The target was an HPP family protein from Methanosarcina, possibly a single domain of it.

Target sequence: MNVSEIMSEGPVSIKEGEFVTHARQLMRDHFLRGLIVVDEGNRLVGMLNDQDIMNVTSTRSNVTVSGYARQSPTITPDMDVVKAAKLMVQSKQNRVPVVKSTTDRTVMGILSDVDILRNADLPRNVSKTIEAIMTKKS

Starting nanobody, numbered sequentially along the chain: QVQLVEYGGGSVQAGGYLRLSCVASGSSISGYAMGWYRQAPGKERELVASILANGYPNYADSVKGRFTISRDNAKNTVYLQMNSLKPEDTAVYYCAARDARFGGEYYWGQGTQVTVSS

The two are predicted to dock like this:
């Protein structure tokens, strides 16, 4: 079972030079707790969390999102889903961008724990294994 | 609401070629990630090849270099070109569709038999 089988295409993203106020509006408008941050070439810069930008006061409207983007594990469309789920748990991220390859970080989509856990068409043995991994914490 | 019908299955000698088609109706496939799966008797269904809505393909290791997936959104059709067929490729082949925006529900075809004899 590969990431390409369960990932979502066309995720909402924001350019790295855009302001935090624009990111907050996108999160509100799309009911998102995190945004993909990209460069002008749609290459991954990082992930922006709502918690990180809620600490920025409204008086700092000229602050760009690039300073708040966090690193994500490298996930590719051909990666095994069980391996991807383990990386998400290890990094404590419930949403991770999917990039074309380790050397071409063009954003292909997004993988979320909710989409993994609720996909009814996954093979039963795979979904049970992922559920055990995603609910087990150290 | 998408309905899928597979065509092009049959019997062939090892080393031979087949081309499968999956014709969709009820909805355009342009917003769907599409795939070919196969199931041999007594085995679980496995991915053979998938193709994202943007056209990016992915293959199982066992078929890389031998099989090619493609899509023609204007004809609402997905293809699987199968070259250098082996007896272990013998299975029922299923077309599948998933809404590319979500981890949504898969829609399945009825399947087409592929038999490769030595």

All structures and binding outcomes here were predicted from models of the complex, and none was measured.

## Variant 1: A53T, N54G, Y106L

The starting nanobody served as the reference. Its CDR2 residues Ala53 and Asn54 made backbone hydrogen bonds to target Glu9, while Tyr106 in CDR3 hydrogen-bonded to the target's Glu5 backbone and both bonded to and rested against Asp121.

The variant was predicted to bind worse and was dropped. It could not be placed reliably on the target. Leucine lacks tyrosine's hydroxyl, which may have mattered, but the substitutions could not be separated.

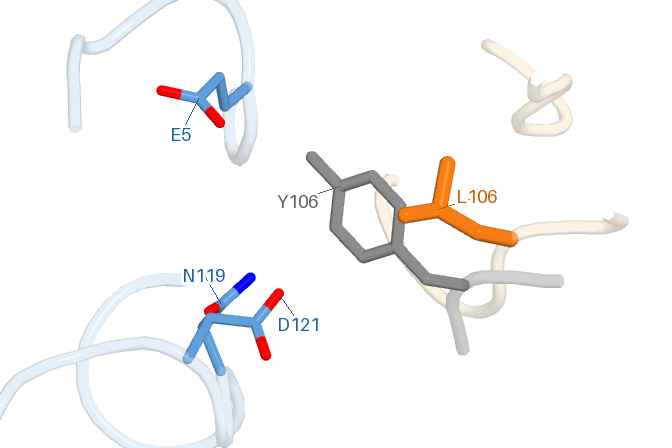
Y106L near target Glu5, Asn119 and Asp121, with the old side chain gray, the new one orange and target residues blue. Throughout, dashed lines are the polar contacts of just the one model drawn; a bond that most other predictions lack is treated as absent in the text.

## Variant 2: A53Y, Y56T

Both substitutions fell in CDR2, where Ala53 bonded through its backbone to target Glu9 and Tyr56 lay against target Pro77, Lys100 and Met108.

Taken together, they were expected to bind less tightly than the reference. No dependable binding mode emerged. Threonine probably covered less surface than the ring it replaced, and a tyrosine at 53 may have been crowded.

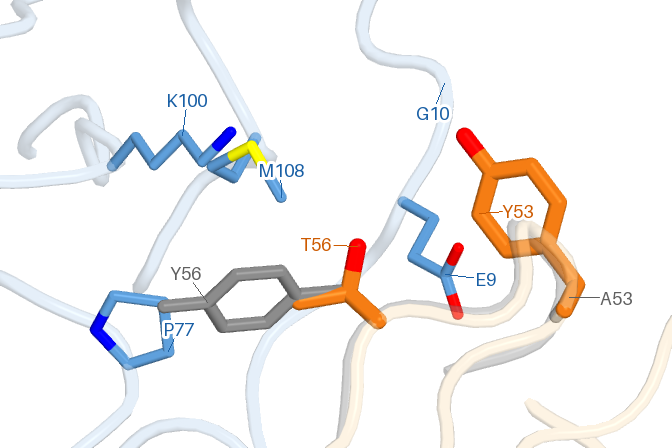
Y56T and A53Y laid onto the reference pose, with target Glu9, Gly10, Pro77, Lys100 and Met108.

## Variant 3: G104K

Gly104, in CDR3, only grazed target Asn119 and Asp121.

G104K appeared to boost predicted binding greatly, and the variant became the reference. The lysine formed a salt bridge with target Asp115. A long, positive side chain could reach an acid that glycine could not, which was the likeliest source of the gain.

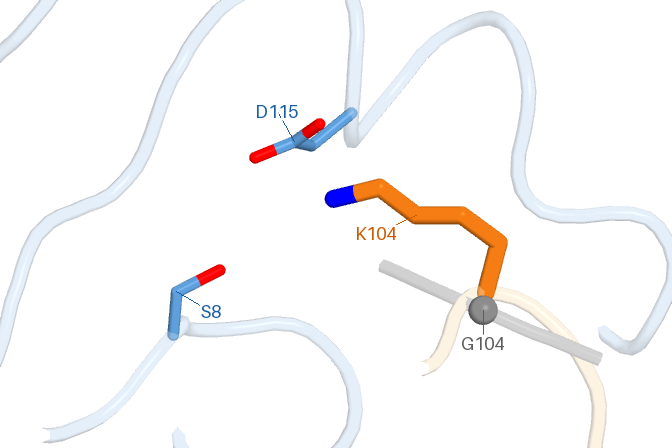
G104K with target Ser8 and Asp115.

## Variant 4: S50F

Ser50, in CDR2, hydrogen-bonded to Ser4 in a helix near the target's N terminus.

As a result of S50F, much of the predicted affinity was lost, and the model gave no trustworthy pose. Phenylalanine could not keep the hydrogen bond, but without a pose the cause remained open.

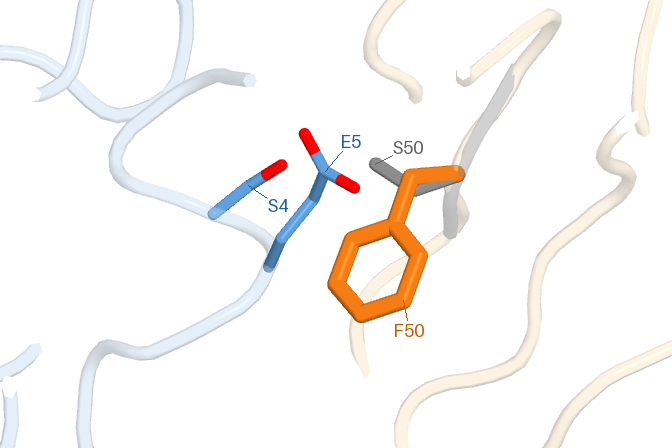
S50F laid onto the reference pose, with target Ser4 and Glu5.

## Variant 5: S50F, A53S

Here S50F was paired with A53S. In the reference, Ser50 bonded to target Ser4, and the backbone of Ala53 to target Glu9.

The pair was predicted to be tighter and became the new reference. Phe50 rested on target Ser4 and Glu5, and Ser53 added a side-chain hydrogen bond to Glu9 while keeping the backbone one. Binder Asn58 now bonded to target Asn2 and Ser4, although Asn54 lost its bond to Glu9 and Arg98 its contact with target Ile6.

Since S50F alone had fared so poorly, A53S made the difference, perhaps by anchoring the loop so that the ring could settle. Serine at 53 was not tested without Phe50.

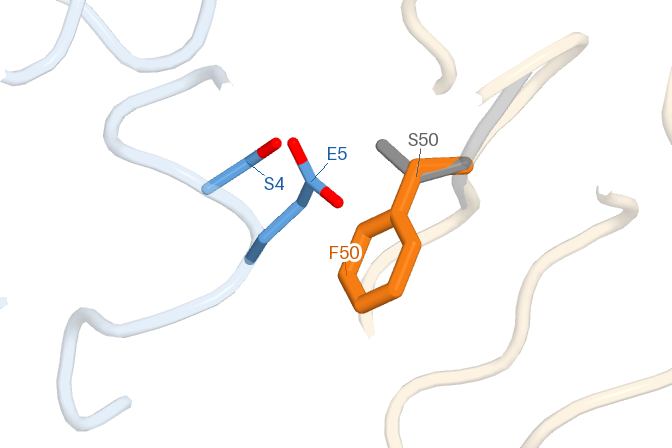
S50F with target Ser4 and Glu5.

## Variant 6: N54H, R101H

Asn54 in CDR2 now just brushed target Glu9 and Met108. Arg101 in CDR3 bonded through its backbone to target Ser8 and through its side chain to the Gly10 backbone.

The computed result was a loss of binding relative to the reference. His54 lay against Met108, His101 against Glu9, and binder Arg98 against target Glu5, but both hydrogen bonds at 101 disappeared. The added packing apparently did not make up for them.

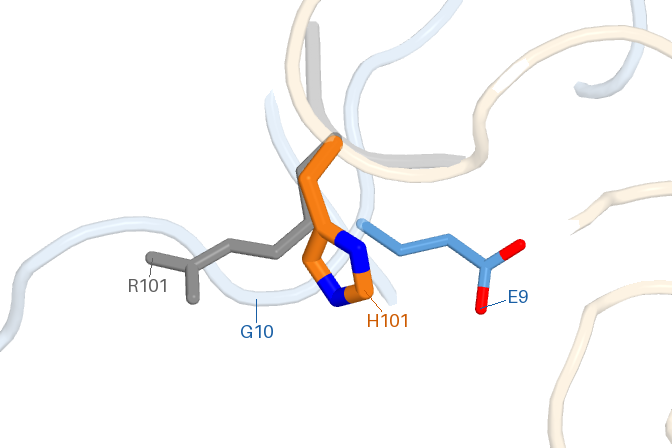
R101H with target Glu9 and Gly10.

## Variant 7: G31P, R98K, F102S

Neither Gly31 in CDR1 nor Phe102 in CDR3 had a lasting contact with the target. Arg98 in CDR3 hydrogen-bonded to the backbone of target Ser4, Glu5 and Met7.

This variant was predicted to bind better, and all three substitutions were carried into the reference. Lys98 kept those bonds and also leaned on Glu5, Ser102 skimmed target Ser8, and Pro31 stayed clear. Lysine's compact ammonium group may have suited the cluster of carbonyls, or proline may have stiffened CDR1, but no substitution could be credited individually.

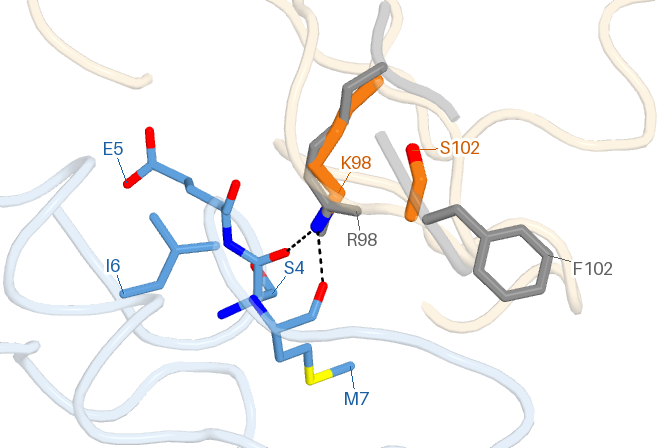
R98K and F102S with target Ser4, Glu5, Ile6 and Met7.

## Variant 8: F50Y, Y56E

In CDR2, Phe50 covered target Ser4 and Glu5, and Tyr56 covered target Lys100 and Met108.

Together the substitutions were expected to bind far less tightly than the reference, and no reliable complex formed in the model. Glutamate might have paired with Lys100, but it gave up the aromatic face against Met108. The extra hydroxyl at 50 may also have lacked room.

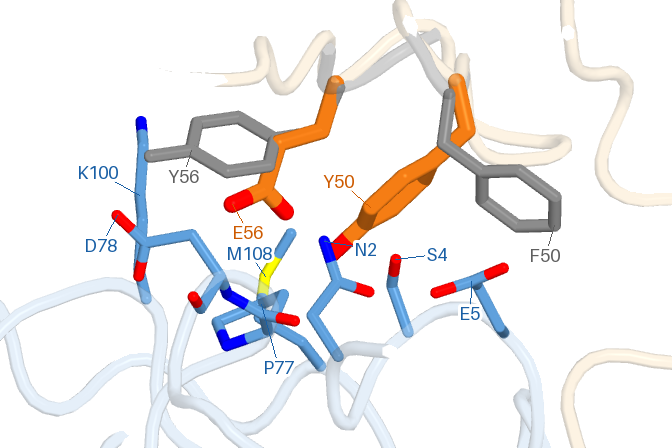
F50Y and Y56E laid onto the reference pose, with target Ser4, Glu5, Lys100 and Met108 among the neighbors.

## Variant 9: S53N

Ser53 in CDR2 held target Glu9 with both its backbone and its hydroxyl.

S53N appeared to compromise predicted binding severely, leaving the pose uncertain. Asparagine can also donate hydrogen bonds, so size and geometry probably mattered more than polarity. That fitted the earlier losses with threonine and tyrosine here, although those came with other substitutions.

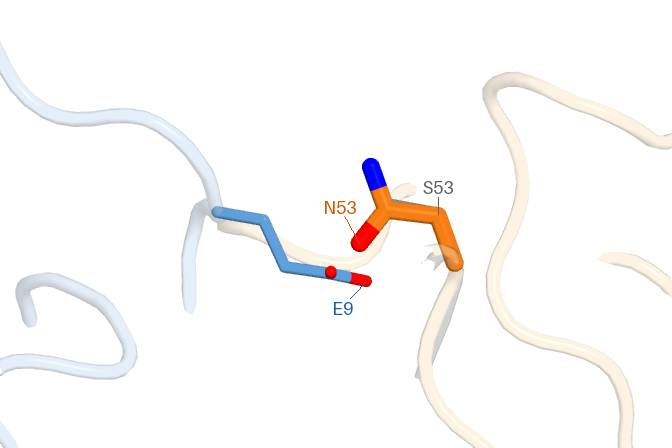
S53N laid onto the reference pose, with target Glu9.

## Variant 10: L52V, N58L, A100V

In CDR2, Leu52 touched target Met7, Glu9 and Met108, while Asn58 bonded to target Asn2 and Ser4 and lay against Asp78. Ala100 in CDR3 rested on Glu9 and shared a backbone-to-backbone hydrogen bond with it.

With these substitutions, modeled affinity fell sharply. Val52 reached only Glu9, and Leu58 touched target Pro77 and Asp78 but made no hydrogen bonds. Val100 still contacted Glu9, yet its backbone bond was gone, as was that between binder Arg101 and target Ser8. Hydrophobic contact seemed a poor trade for these bonds and for leucine's reach at 52.

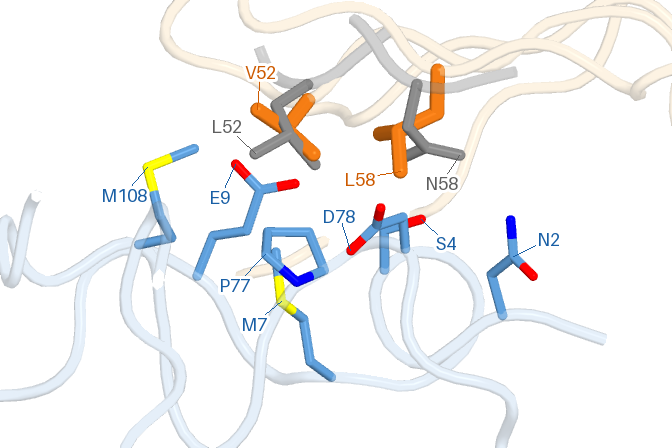
N58L and L52V with target Asn2, Ser4, Met7, Glu9, Pro77, Asp78 and Met108.

## Variant 11: F50Y, L52H

Phe50 sat over target Ser4 and Glu5, and its CDR2 neighbor Leu52 over target Met7, Glu9 and Met108.

The pair was predicted to be much looser than the reference and found no convincing placement. A polar imidazole was plausibly a poor partner for the methionines. Tyr50 had now appeared in two heavy losses, though never alone.

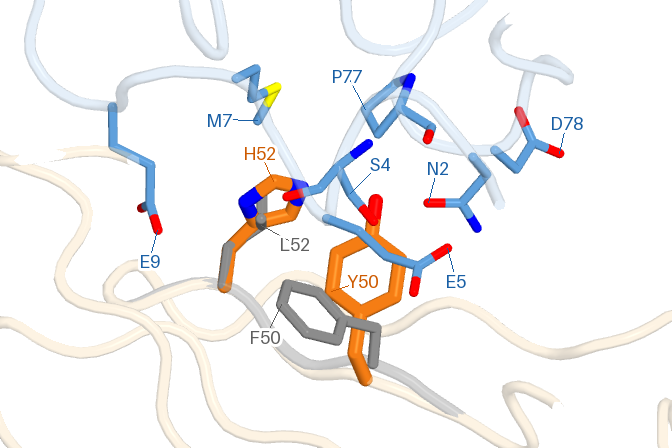
L52H and F50Y laid onto the reference pose, with target Ser4, Glu5, Met7 and Glu9 among the neighbors.

## Variant 12: A33G, Y56W

Ala33 in CDR1 made only glancing contact with target Glu9, and Tyr56 in CDR2 lay on target Lys100 and Met108.

Computed binding came out below that of the reference. Gly33 still grazed Glu9, Trp56 kept tyrosine's partners, and framework Leu47 gained a contact with target Asn2. The contacts did not explain the loss.

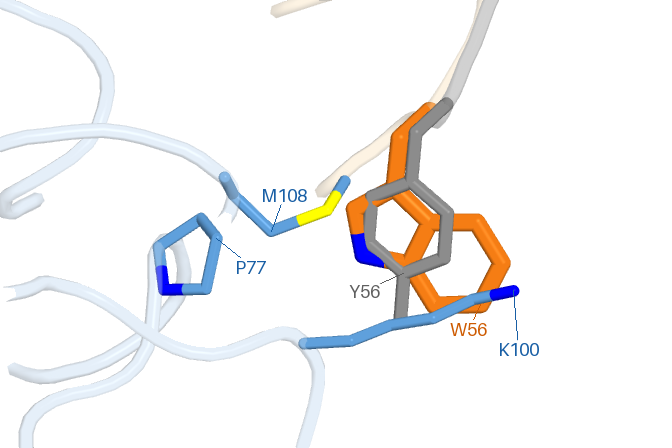
Y56W with target Pro77, Lys100 and Met108.

## Variant 13: L52H, Y56D, A100H

Leu52 and Tyr56 in CDR2 both touched target Met108, with Leu52 also on Met7 and Glu9 and Tyr56 on Lys100. Ala100 in CDR3 lay against Glu9, bonded backbone to backbone.

The variant was predicted to bind far worse and was dropped, with its pose unresolved. Polar groups replaced the hydrophobic cover on Met108, and histidine may have been too bulky for the close approach at 100. Any of these could have been responsible.

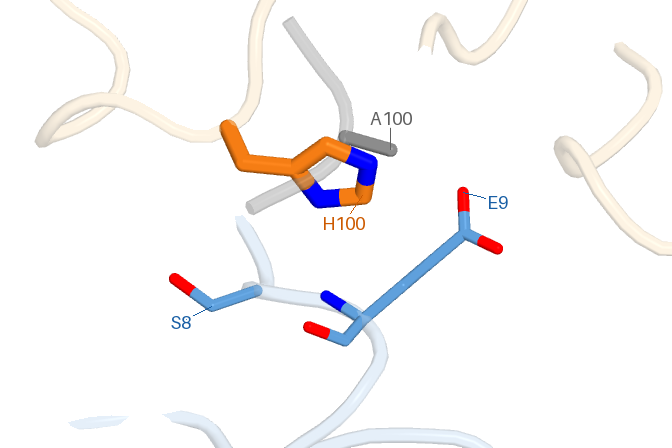
A100H laid onto the reference pose, with target Ser8 and Glu9.

## Variant 14: A33D

Ala33 in CDR1 sat at the edge of contact with target Glu9.

Taken alone, A33D was expected to bind much less tightly than the reference, and the model could not settle on a complex. Putting a carboxylate beside Glu9 probably brought repulsion and a desolvation cost. Even a marginal contact position could apparently do considerable harm.

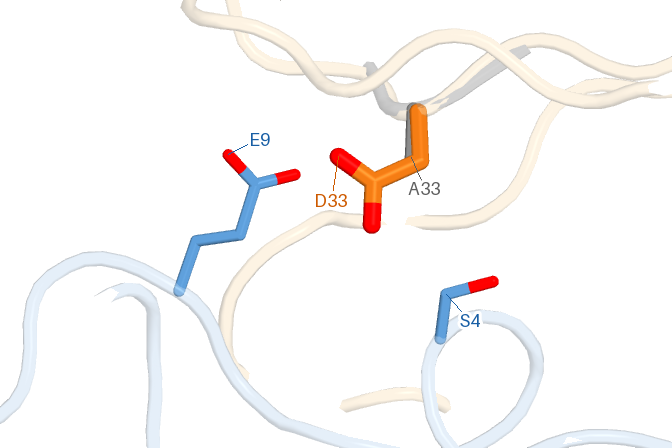
A33D laid onto the reference pose, with target Ser4 and Glu9.

## Variant 15: R101E

In this reference, Arg101 in CDR3 contacted the target through a backbone hydrogen bond to Ser8.

R101E appeared to weaken predicted binding greatly, and no credible pose was found. Glutamate has the same backbone, so the side chain was implicated, most likely through charge reversal near target Glu9. The smaller loss in the variant with histidine here was consistent with that.

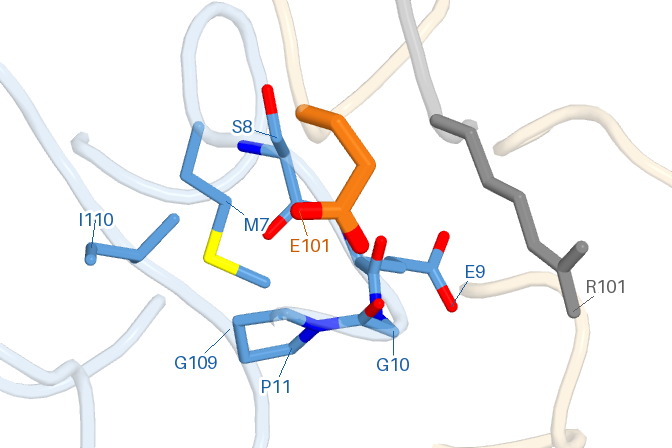
R101E laid onto the reference pose, with target Ser8, Glu9 and Gly10 among the neighbors.

## Variant 16: L52F, K104R

Leu52 in CDR2 contacted target Met7, Glu9 and Met108. Lys104 in CDR3 now lay close to the like charge of target Arg118, its earlier salt bridge no longer evident.

The substitutions cost a great deal of predicted affinity. Phe52 extended its contacts to target Ser4 and Pro77, Arg104 stayed near Arg118, and binder Arg101 regained its bond to the Gly10 backbone. However, binder Asn58 lost its bond to Asn2, and Lys98 its bonds to the Ser4 and Glu5 backbone. The larger ring may have wedged the target's N-terminal segment away, though K104R could have contributed.

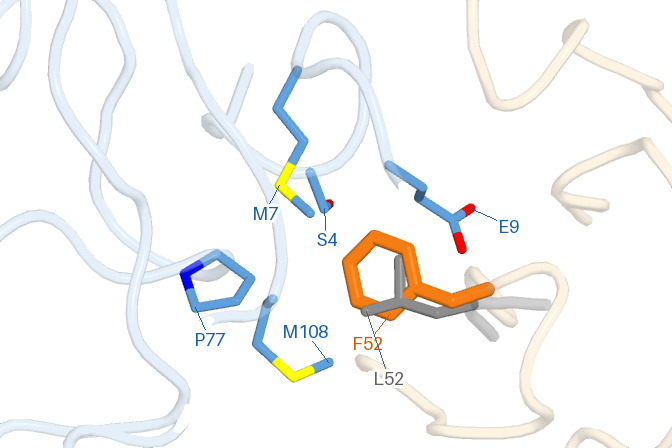
L52F with target Ser4, Met7, Glu9, Pro77 and Met108.

## Variant 17: L52E, N54Q, K104R

Leu52 rested on target Met7, Glu9 and Met108, Asn54 grazed the latter two, and Lys104 sat near target Arg118.

This combination was predicted to be far looser than the reference and had no well-defined pose. Glutamate at 52 would have placed a charge against the methionines and beside Glu9, making it the leading suspect, though it was not tested alone.

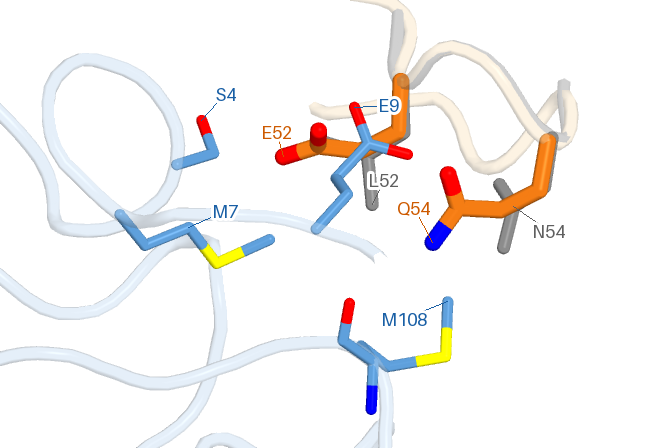
L52E and N54Q laid onto the reference pose, with target Ser4, Met7, Glu9 and Met108.

## Variant 18: N54T, A100S

Asn54 in CDR2 lightly touched target Glu9 and Met108, and Ala100 in CDR3 lay against Glu9 with a backbone-to-backbone hydrogen bond.

Modeled binding was weaker than that of the reference. Ser100 kept alanine's contacts, and Thr54 grazed only Glu9. These small differences offered no clear explanation.

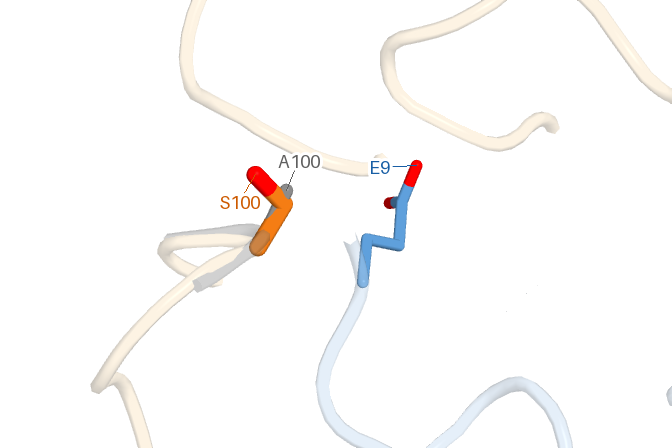
A100S with target Glu9.

## What the predictions favored

The best design was variant 7, carrying G31P, S50F, A53S, R98K, F102S and G104K. It had a confidently modeled interface and was predicted to bind far better than the start.

Final sequence: QVQLVEYGGGSVQAGGYLRLSCVASGSSISPYAMGWYRQAPGKERELVAFILSNGYPNYADSVKGRFTISRDNAKNTVYLQMNSLKPEDTAVYYCAAKDARSGKEYYWGQGTQVTVSS

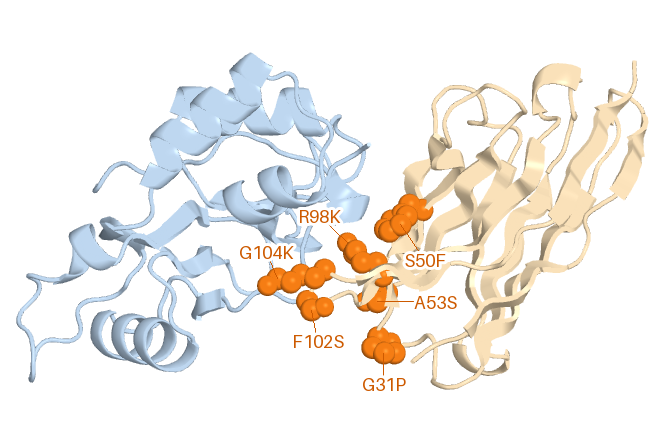
The whole final complex, with the target pale blue, the binder pale orange and side chains that differ from the start as orange spheres.

The predictions favored a binder that gripped the target's N-terminal stretch, from Asn2 to Glu9, with well-placed hydrogen bonds. Binder Lys98 engaged the backbone of Ser4, Glu5 and Met7, Tyr37 and Tyr106 bonded to Glu5, and Asn58 to Asn2 and Ser4. Small residues suited the approach to Glu9, with serine at 53 and alanine at 100, while Arg101 held Ser8 through its backbone.

Hydrophobic side chains of the right size completed the interface: leucine at 52 against target Met7 and Met108, tyrosine at 56 against Lys100 and Met108, leucine at 47 against Glu5, and phenylalanine at 50, favored only in the company of Ser53. Lysine at 104 gave the clearest single predicted gain, although its salt bridge to Asp115 did not persist in the final model.

The predictions most clearly disfavored acids near target Glu9, at binder positions 33 and 101, and asparagine in place of Ser53. Every variant that altered Leu52, Tyr56 or Ala100 also lost ground, though always alongside other substitutions. Extra packing was not favored when it came at the expense of the hydrogen bonds to the target's N-terminal stretch.